The site on this target poses a problem of mixed chemistry. Two short helical stretches expose aromatic rings and a methionine, but among them and along the connecting loop sit histidines, an asparagine, a glutamate and a lysine. A binder has to cover the greasy surface without stranding those polar groups away from water. The target is a Planctomycetota protein containing a calcium/calmodulin-dependent protein kinase II association domain, and the binder is a helical minibinder of 78 residues.

Target sequence: MPDSRNHETEIIELTRQLVESIVHSDWETYTQLCSEDLTAYEPEANGHLVKGMAFHKHYFDMQNASPYANATTTLSSPSVRMMGEKAAVIAYVRLTQRVGSDNKSTTSSTQETRVWQQIDDVWKHVHFHRT

Starting design: GEQELRDLRRILRKLRRAKRAAEREAARNGATPALEAEIERLSRQILTVEILIAMIEDGVPDIDEDLLHGTIADIGAQ

This is the structural model for those sequences.
């Protein structure tokens, strides 16, 4: 059985944990999974590279003020590429389903790419690109 | 800084006015895909500006200057 399948499952599960921490505004878990020098492109940064954790902390704080408590998130069609034993990239479509106060549901999608690197024998989220 | 905060607050007011106008148009004439995309774009820009204001107000010491000034310039070019 190929070893890459076990590593790919691990990266998918780490990514699920990371996304769950975002959905629940769990800053402690998010920072445990992320490198302190995390970099990112995301729509809220308007085309500029985000460096470090401060922007994301305020994003989490603003998210806590949001009325989307009923959101459900799914990683659709995840694809993991291992780059040796200590680095990986994962890509997927993130589906988010929300039910509003009028009982109408909406589904939105974003494309996400995340890079994981094993640093001191611990997998860390080091970069992402979200559309 | 104090100047960036003033600029961001001015931009935020303009974005909020534009979003309200787009929402009134949707209510009046029905939302088209283009109008929905415009409301979504404005919502994202509002969030960006709110985050930067909060970072400045909280005294975050190492706000990325390219992010801050680029945001002011790029949103102002709308």

All structures and binding outcomes here are computed, and none is measured. The binder initially lays helix 2 across the target's helical stretches, with helix 3 beside the loop. Swaps are always in the binder, and each candidate is built from the running best.

## Candidate 1: I51V/G70S

Binder I51, on helix 2, nestles among target F55, H58 and Y59, while G70, on helix 3, grazes target H48. The prediction is that I51V/G70S leaves the binder holding the target less tightly.

The model finds no convincing placement, so there are no new contacts to read. Valine may underfill the aromatic cluster, though the serine could also be responsible. The starting design remains the running best.

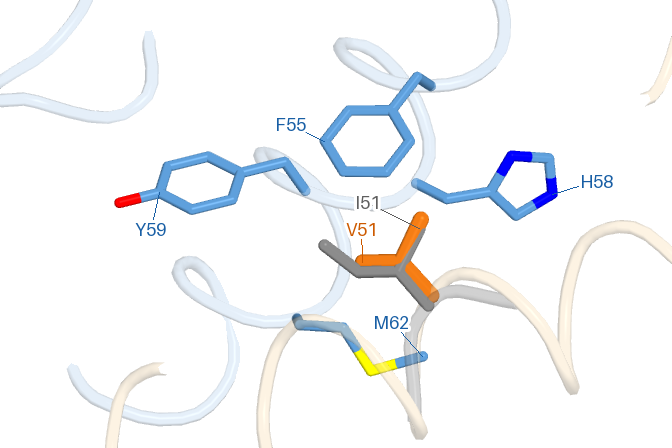
I51V beside target F55, H58, Y59 and M62, with the old side chain gray, the new one orange and target residues blue. The close-ups each come from a single predicted structure, whose polar contacts are dashed; the text goes by what most predictions agree on, which may be fewer bonds.

## Candidate 2: L67F/T71I

On helix 3, L67 rests against target A45, H48 and F55, and T71 just reaches target N46. Relative to the running best, L67F/T71I strengthens the predicted association.

F67 keeps the leucine's partners and adds target L49 and V50, while I71 settles on target A45 and H48. Elsewhere, binder L52 meets target F55, binder D64 forms a salt bridge with target K51, and binder L47 leaves target E44. Fuller nonpolar coverage of the loop is the likely benefit, and both swaps carry forward.

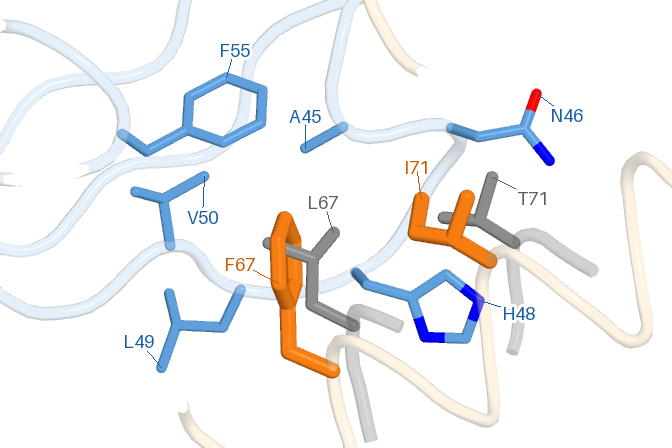
L67F/T71I with target A45, N46, H48, L49, V50 and F55.

## Candidate 3: T48K/D58T

Helix 2's T48 lies against target E44 and hydrogen-bonds to its backbone, and D58 hydrogen-bonds to target H58. Our calculations indicate that T48K/D58T strongly disfavors complex formation.

No reliable pose emerges. Disturbing two short-range hydrogen bonds at once could account for that, although their shares cannot be separated. Neither swap is kept.

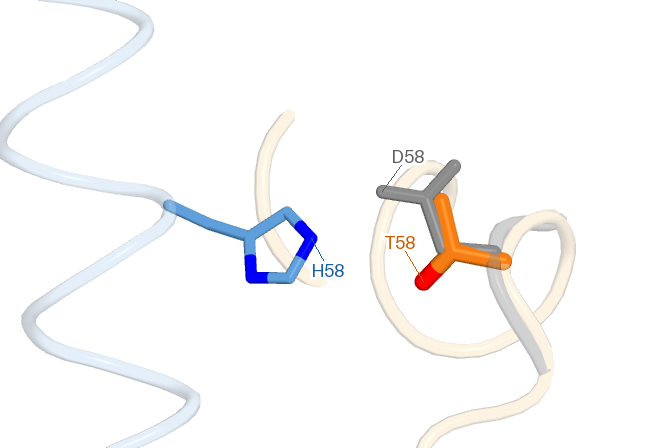
D58T near target H58, with the variant laid onto the earlier design's pose.

## Candidate 4: Q45E/E50R

Also on helix 2, Q45 brushes target N46, and E50 leans on target M62. For Q45E/E50R, the computed verdict is a gain.

E45 has no lasting target contact, and R50 still lies on target M62. Arginine's long stem may suit the methionine, or the redistributed charge may help, but the contacts do not settle it. Both swaps join the running best.

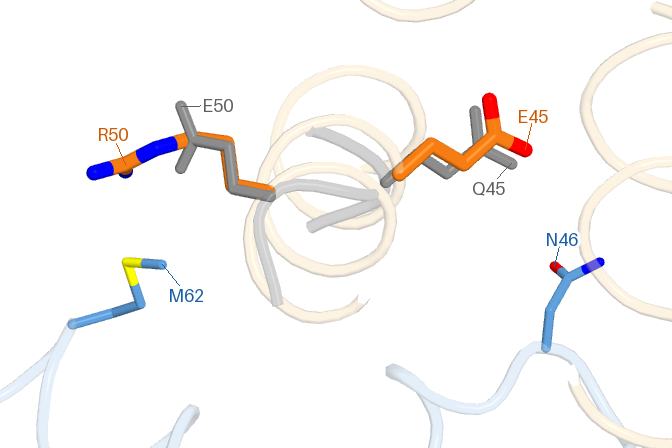
Q45E/E50R with target N46 and M62.

## Candidate 5: T48K/G70N

Binder T48 holds its hydrogen bond to the backbone of target E44, and G70 here makes a backbone hydrogen bond to target H48. T48K/G70N is expected to leave the binder much more loosely bound.

K48 still touches target E44 but hydrogen-bonds to target N46 instead, and N70 rests on target H48. Binder R44 loses target P43 and E44, and binder L52 loses target F55. The lysine may unseat helix 2, though the asparagine could contribute. Both are dropped.

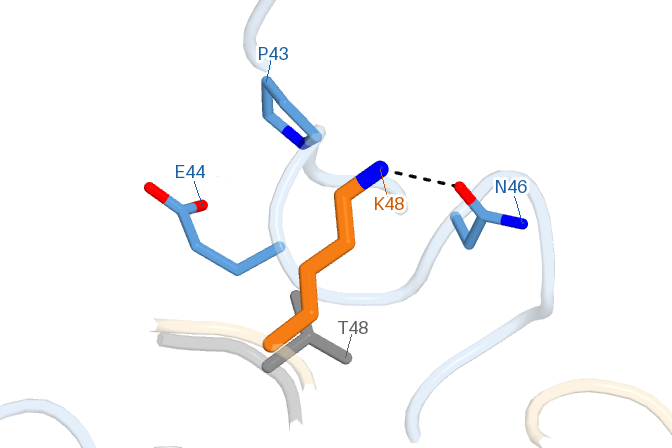
T48K with target P43, E44 and N46.

## Candidate 6: V49T

V49 sits on helix 2 without any steady hold on the target. Compared with the running best, V49T strengthens the modelled association.

T49 has no steady target partner either, yet binder D58 now lies against target H58 and binder D74 gains a hydrogen bond to target N46. The effect is presumably indirect, perhaps a small adjustment of the helices when a hydroxyl replaces a methyl. V49T is kept.

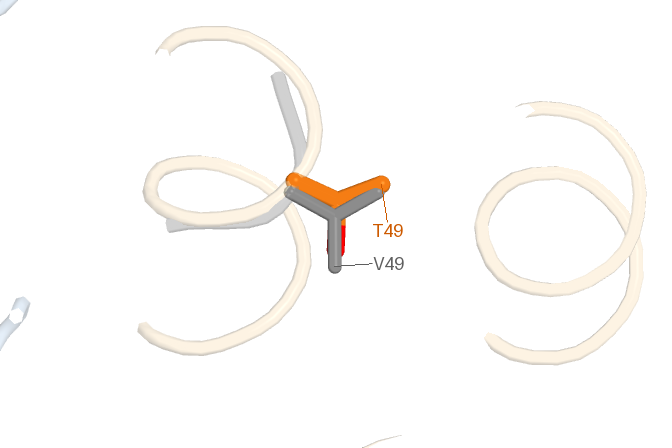
V49T, with no target residue close enough to be drawn.

## Candidate 7: T48H/I51L

Binder T48 engages the backbone of target E44, and I51, a turn along, contacts target F55, H58 and Y59. By our calculations, T48H/I51L heavily disfavors the complex.

The binder cannot be placed with confidence. Both original residues branch at the beta carbon and neither replacement does, so shape may matter as much as polarity here. The running best stands.

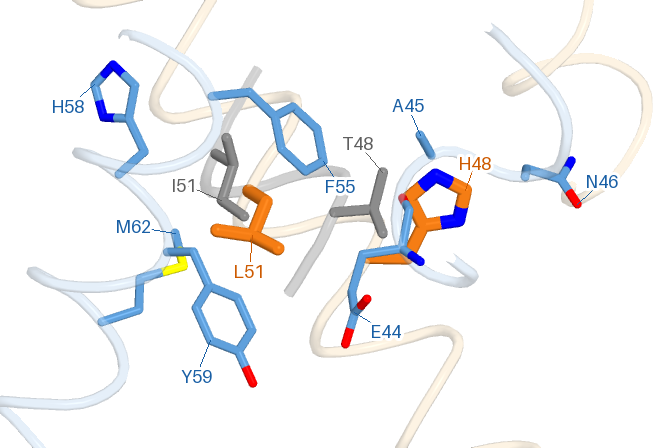
T48H/I51L with target E44, A45, N46, F55, H58, Y59 and M62.

## Candidate 8: A54S/G70Y

Binder A54, on helix 2, sits against target H58, while G70 skims target H48. The predicted verdict on A54S/G70Y is a large loss.

S54 adds a hydrogen bond to target H58. Y70 only grazes target N46, which binder I71 now also contacts. Meanwhile binder F67 loses target L49 and V50, and the salt bridge to target K51 breaks. A bulky ring in place of glycine plausibly displaces helix 3, but the serine is not cleared. Neither swap stays.

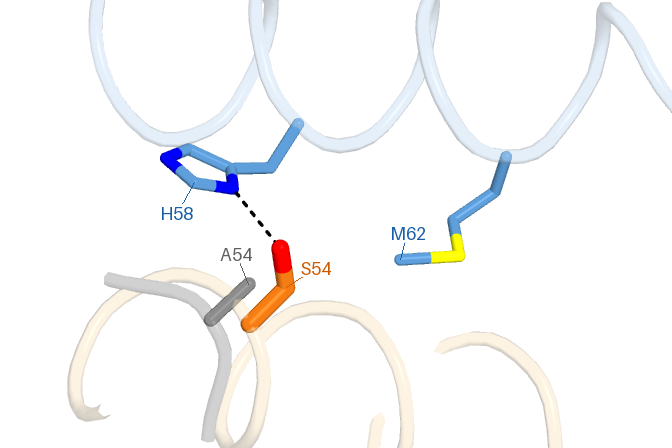
A54S with target H58 and M62.

## Candidate 9: R50E/I71V

Binder R50 lies on target M62, and I71 spans target A45 and H48. In the model, R50E/I71V leaves the binder gripping far less tightly.

The restored glutamate keeps target M62, but V71 retains only target H48. Shortening that side chain may open a gap over target A45, and the charge reversal may add to the cost. R50 and I71 remain.

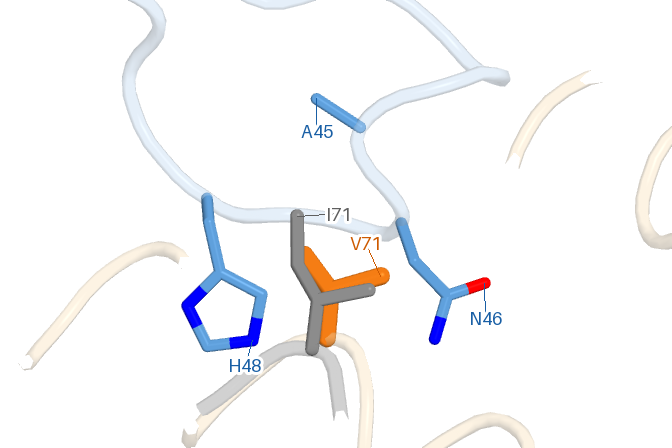
I71V with target A45, N46 and H48.

## Candidate 10: G1H/I75L

Neither G1, at the binder's amino terminus, nor I75, on helix 3, touches the target consistently. Relative to the running best, G1H/I75L strengthens the computed association.

The new residues make no steady target contacts either, so the interface offers no explanation. Leucine generally suits a helix better than isoleucine does, but that is only a guess at the cause. Both swaps carry forward.

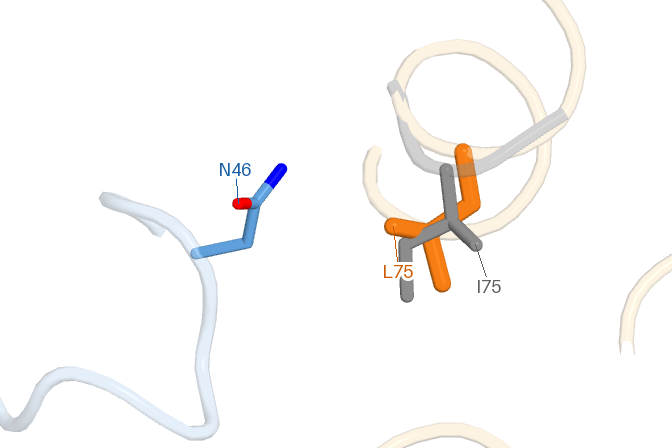
I75L near target N46.

## Candidate 11: R50K/D74I

Binder R50 contacts target M62, and D74, on helix 3, hydrogen-bonds to target N46 and H48. Our calculations indicate that R50K/D74I weighs heavily against complex formation.

K50 preserves both the charge and the methionine contact. I74 merely rests on target N46, and binder D58 slips off target H58. The lost hydrogen bonds seem the likelier cause, although lysine may be an imperfect substitute for arginine. The pair is discarded.

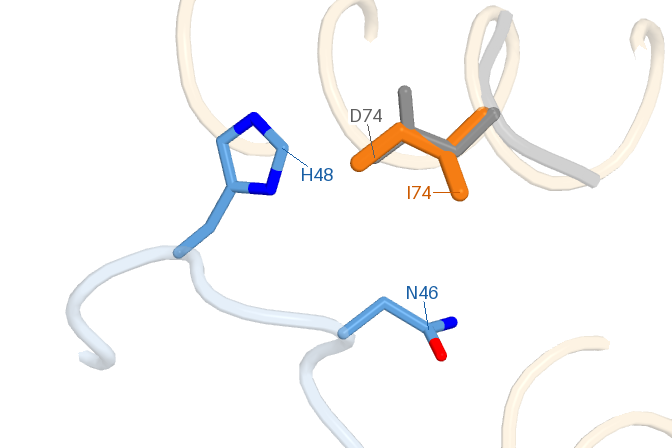
D74I with target N46 and H48.

## Candidate 12: A54Y

Binder A54 presents just a methyl group to target H58. For A54Y, the modelled verdict is a large loss.

Y54 touches both target H58 and M62, so the extra contact brings no net benefit. The helices probably approach too closely here to take a ring comfortably. Alanine stays.

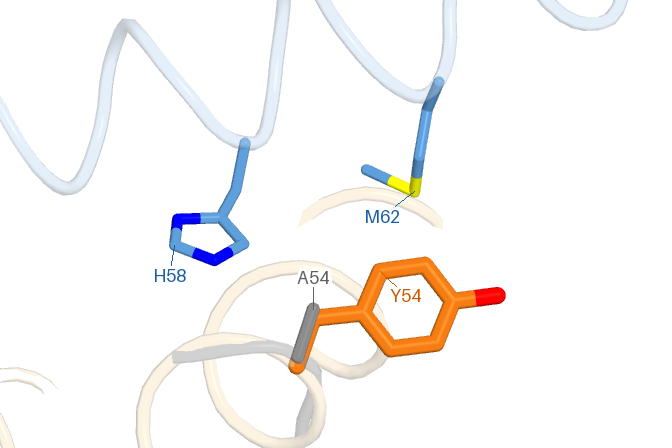
A54Y with target H58 and M62.

## Candidate 13: I71F

Binder I71 covers target A45 and H48. I71F is predicted to leave the binder attached much less tightly.

F71 abandons both for target N46. On helix 2, T48 picks up target F55, but L52 loses it, and binder A54 and D58 both come away from target H58. The ring appears too large for the isoleucine's niche, shifting the whole binder. The swap is not kept.

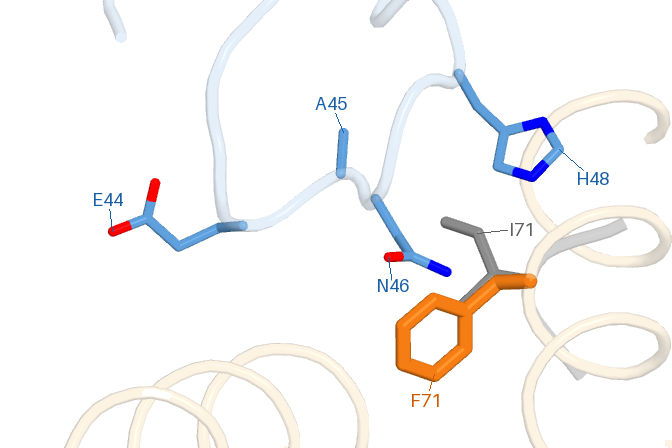
I71F with target E44, A45, N46 and H48.

## Candidate 14: A54N/M55W

Binder A54 meets target H58, and its neighbor M55 lies across target F55 and H58. Against the running best, A54N/M55W weakens the predicted association.

N54 hydrogen-bonds to target H58 and D61 and, along with binder I51, reaches target M62. W55 keeps the methionine's partners and adds target A54. However, binder V60 loses that same alanine, and the salt bridge to target K51 disappears. The added bulk may push the binder's loop away. Neither swap is retained.

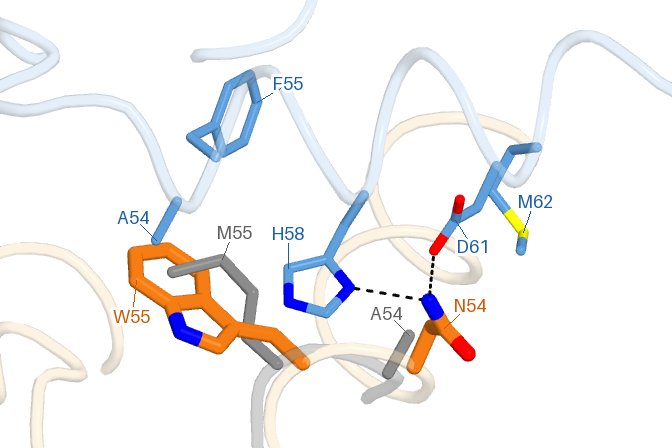
A54N/M55W with target A54, F55, H58, D61 and M62.

## Candidate 15: R44K/L47W

On helix 2, R44 runs along target P43 and E44, and L47 sits against target Y59 and M62. The calculations indicate that R44K/L47W strongly disfavors the complex.

K44 holds only target P43. W47 keeps the leucine's partners and adds target E44 and Q63, while binder I51 gains target M62. The indole may crowd its polar neighbors, or arginine's reach may be missed; the contacts alone do not explain so large a loss. The running best is unchanged.

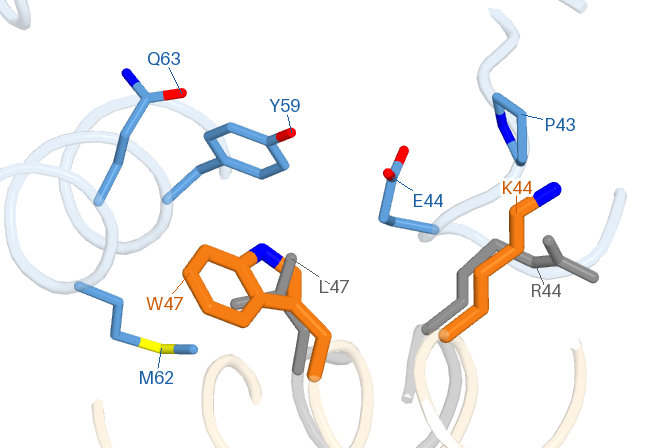
R44K/L47W with target P43, E44, Y59, M62 and Q63.

## Candidate 16: I51H/M55Y

Binder I51 and M55 share target F55 and H58, with I51 also touching target Y59. I51H/M55Y is expected to leave the binder far more weakly bound.

No trustworthy arrangement of the complex results. Stiff, partly polar rings probably fit this aromatic surface less well than aliphatic chains do. Both swaps are set aside.

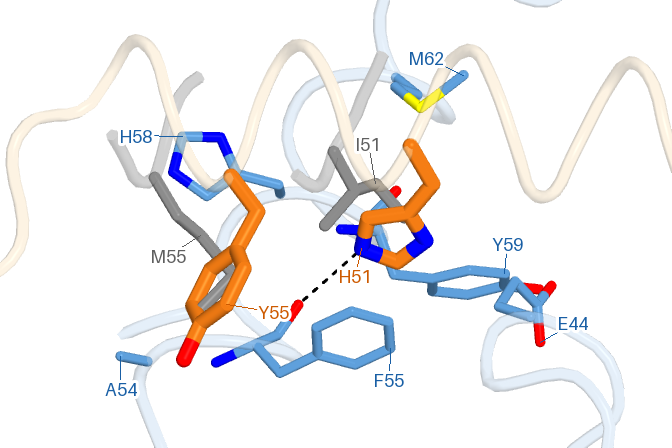
I51H/M55Y with target E44, A54, F55, H58, Y59 and M62.

## What this target wants

The overall best is candidate 10, carrying G1H/Q45E/V49T/E50R/L67F/T71I/I75L. It is predicted to bind far better than the starting design, with a confidently modelled interface.

Final design: HEQELRDLRRILRKLRRAKRAAEREAARNGATPALEAEIERLSREILTTRILIAMIEDGVPDIDEDFLHGIIADLGAQ

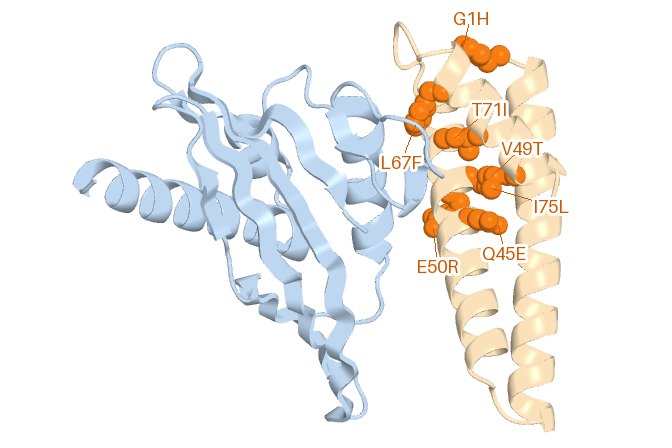
The whole final complex, with the target pale blue, the binder pale orange and side chains that differ from the start as orange spheres.

On helix 2, the predictions favor aliphatic side chains of modest size, with binder L47, I51, L52 and M55 covering the patch formed by target F55, H58, Y59 and M62. Binder position 54 does best as alanine. On helix 3, they favor phenylalanine at 67 against the target's loop, paired with isoleucine at 71, where designs with smaller or larger residues fare worse.

Around this core, the favored design keeps specific polar links: binder T48 to the backbone of target E44, binder D64 to target K51, and binder D74 to target N46 and H48. Binder arginines 44 and 50 flank the patch, and threonine at 49 appears to help indirectly. Most of these preferences rest on paired swaps, so individual assignments are tentative.

The predictions argue most directly against aromatic rings at binder positions 54 and 71. Less directly, they discourage rings at 47, 51 and 55, and replacing T48, G70 or D74. Several losing candidates add local contacts while shedding others elsewhere, so the side chains to prefer are those that let both helices and the loop between them stay seated together.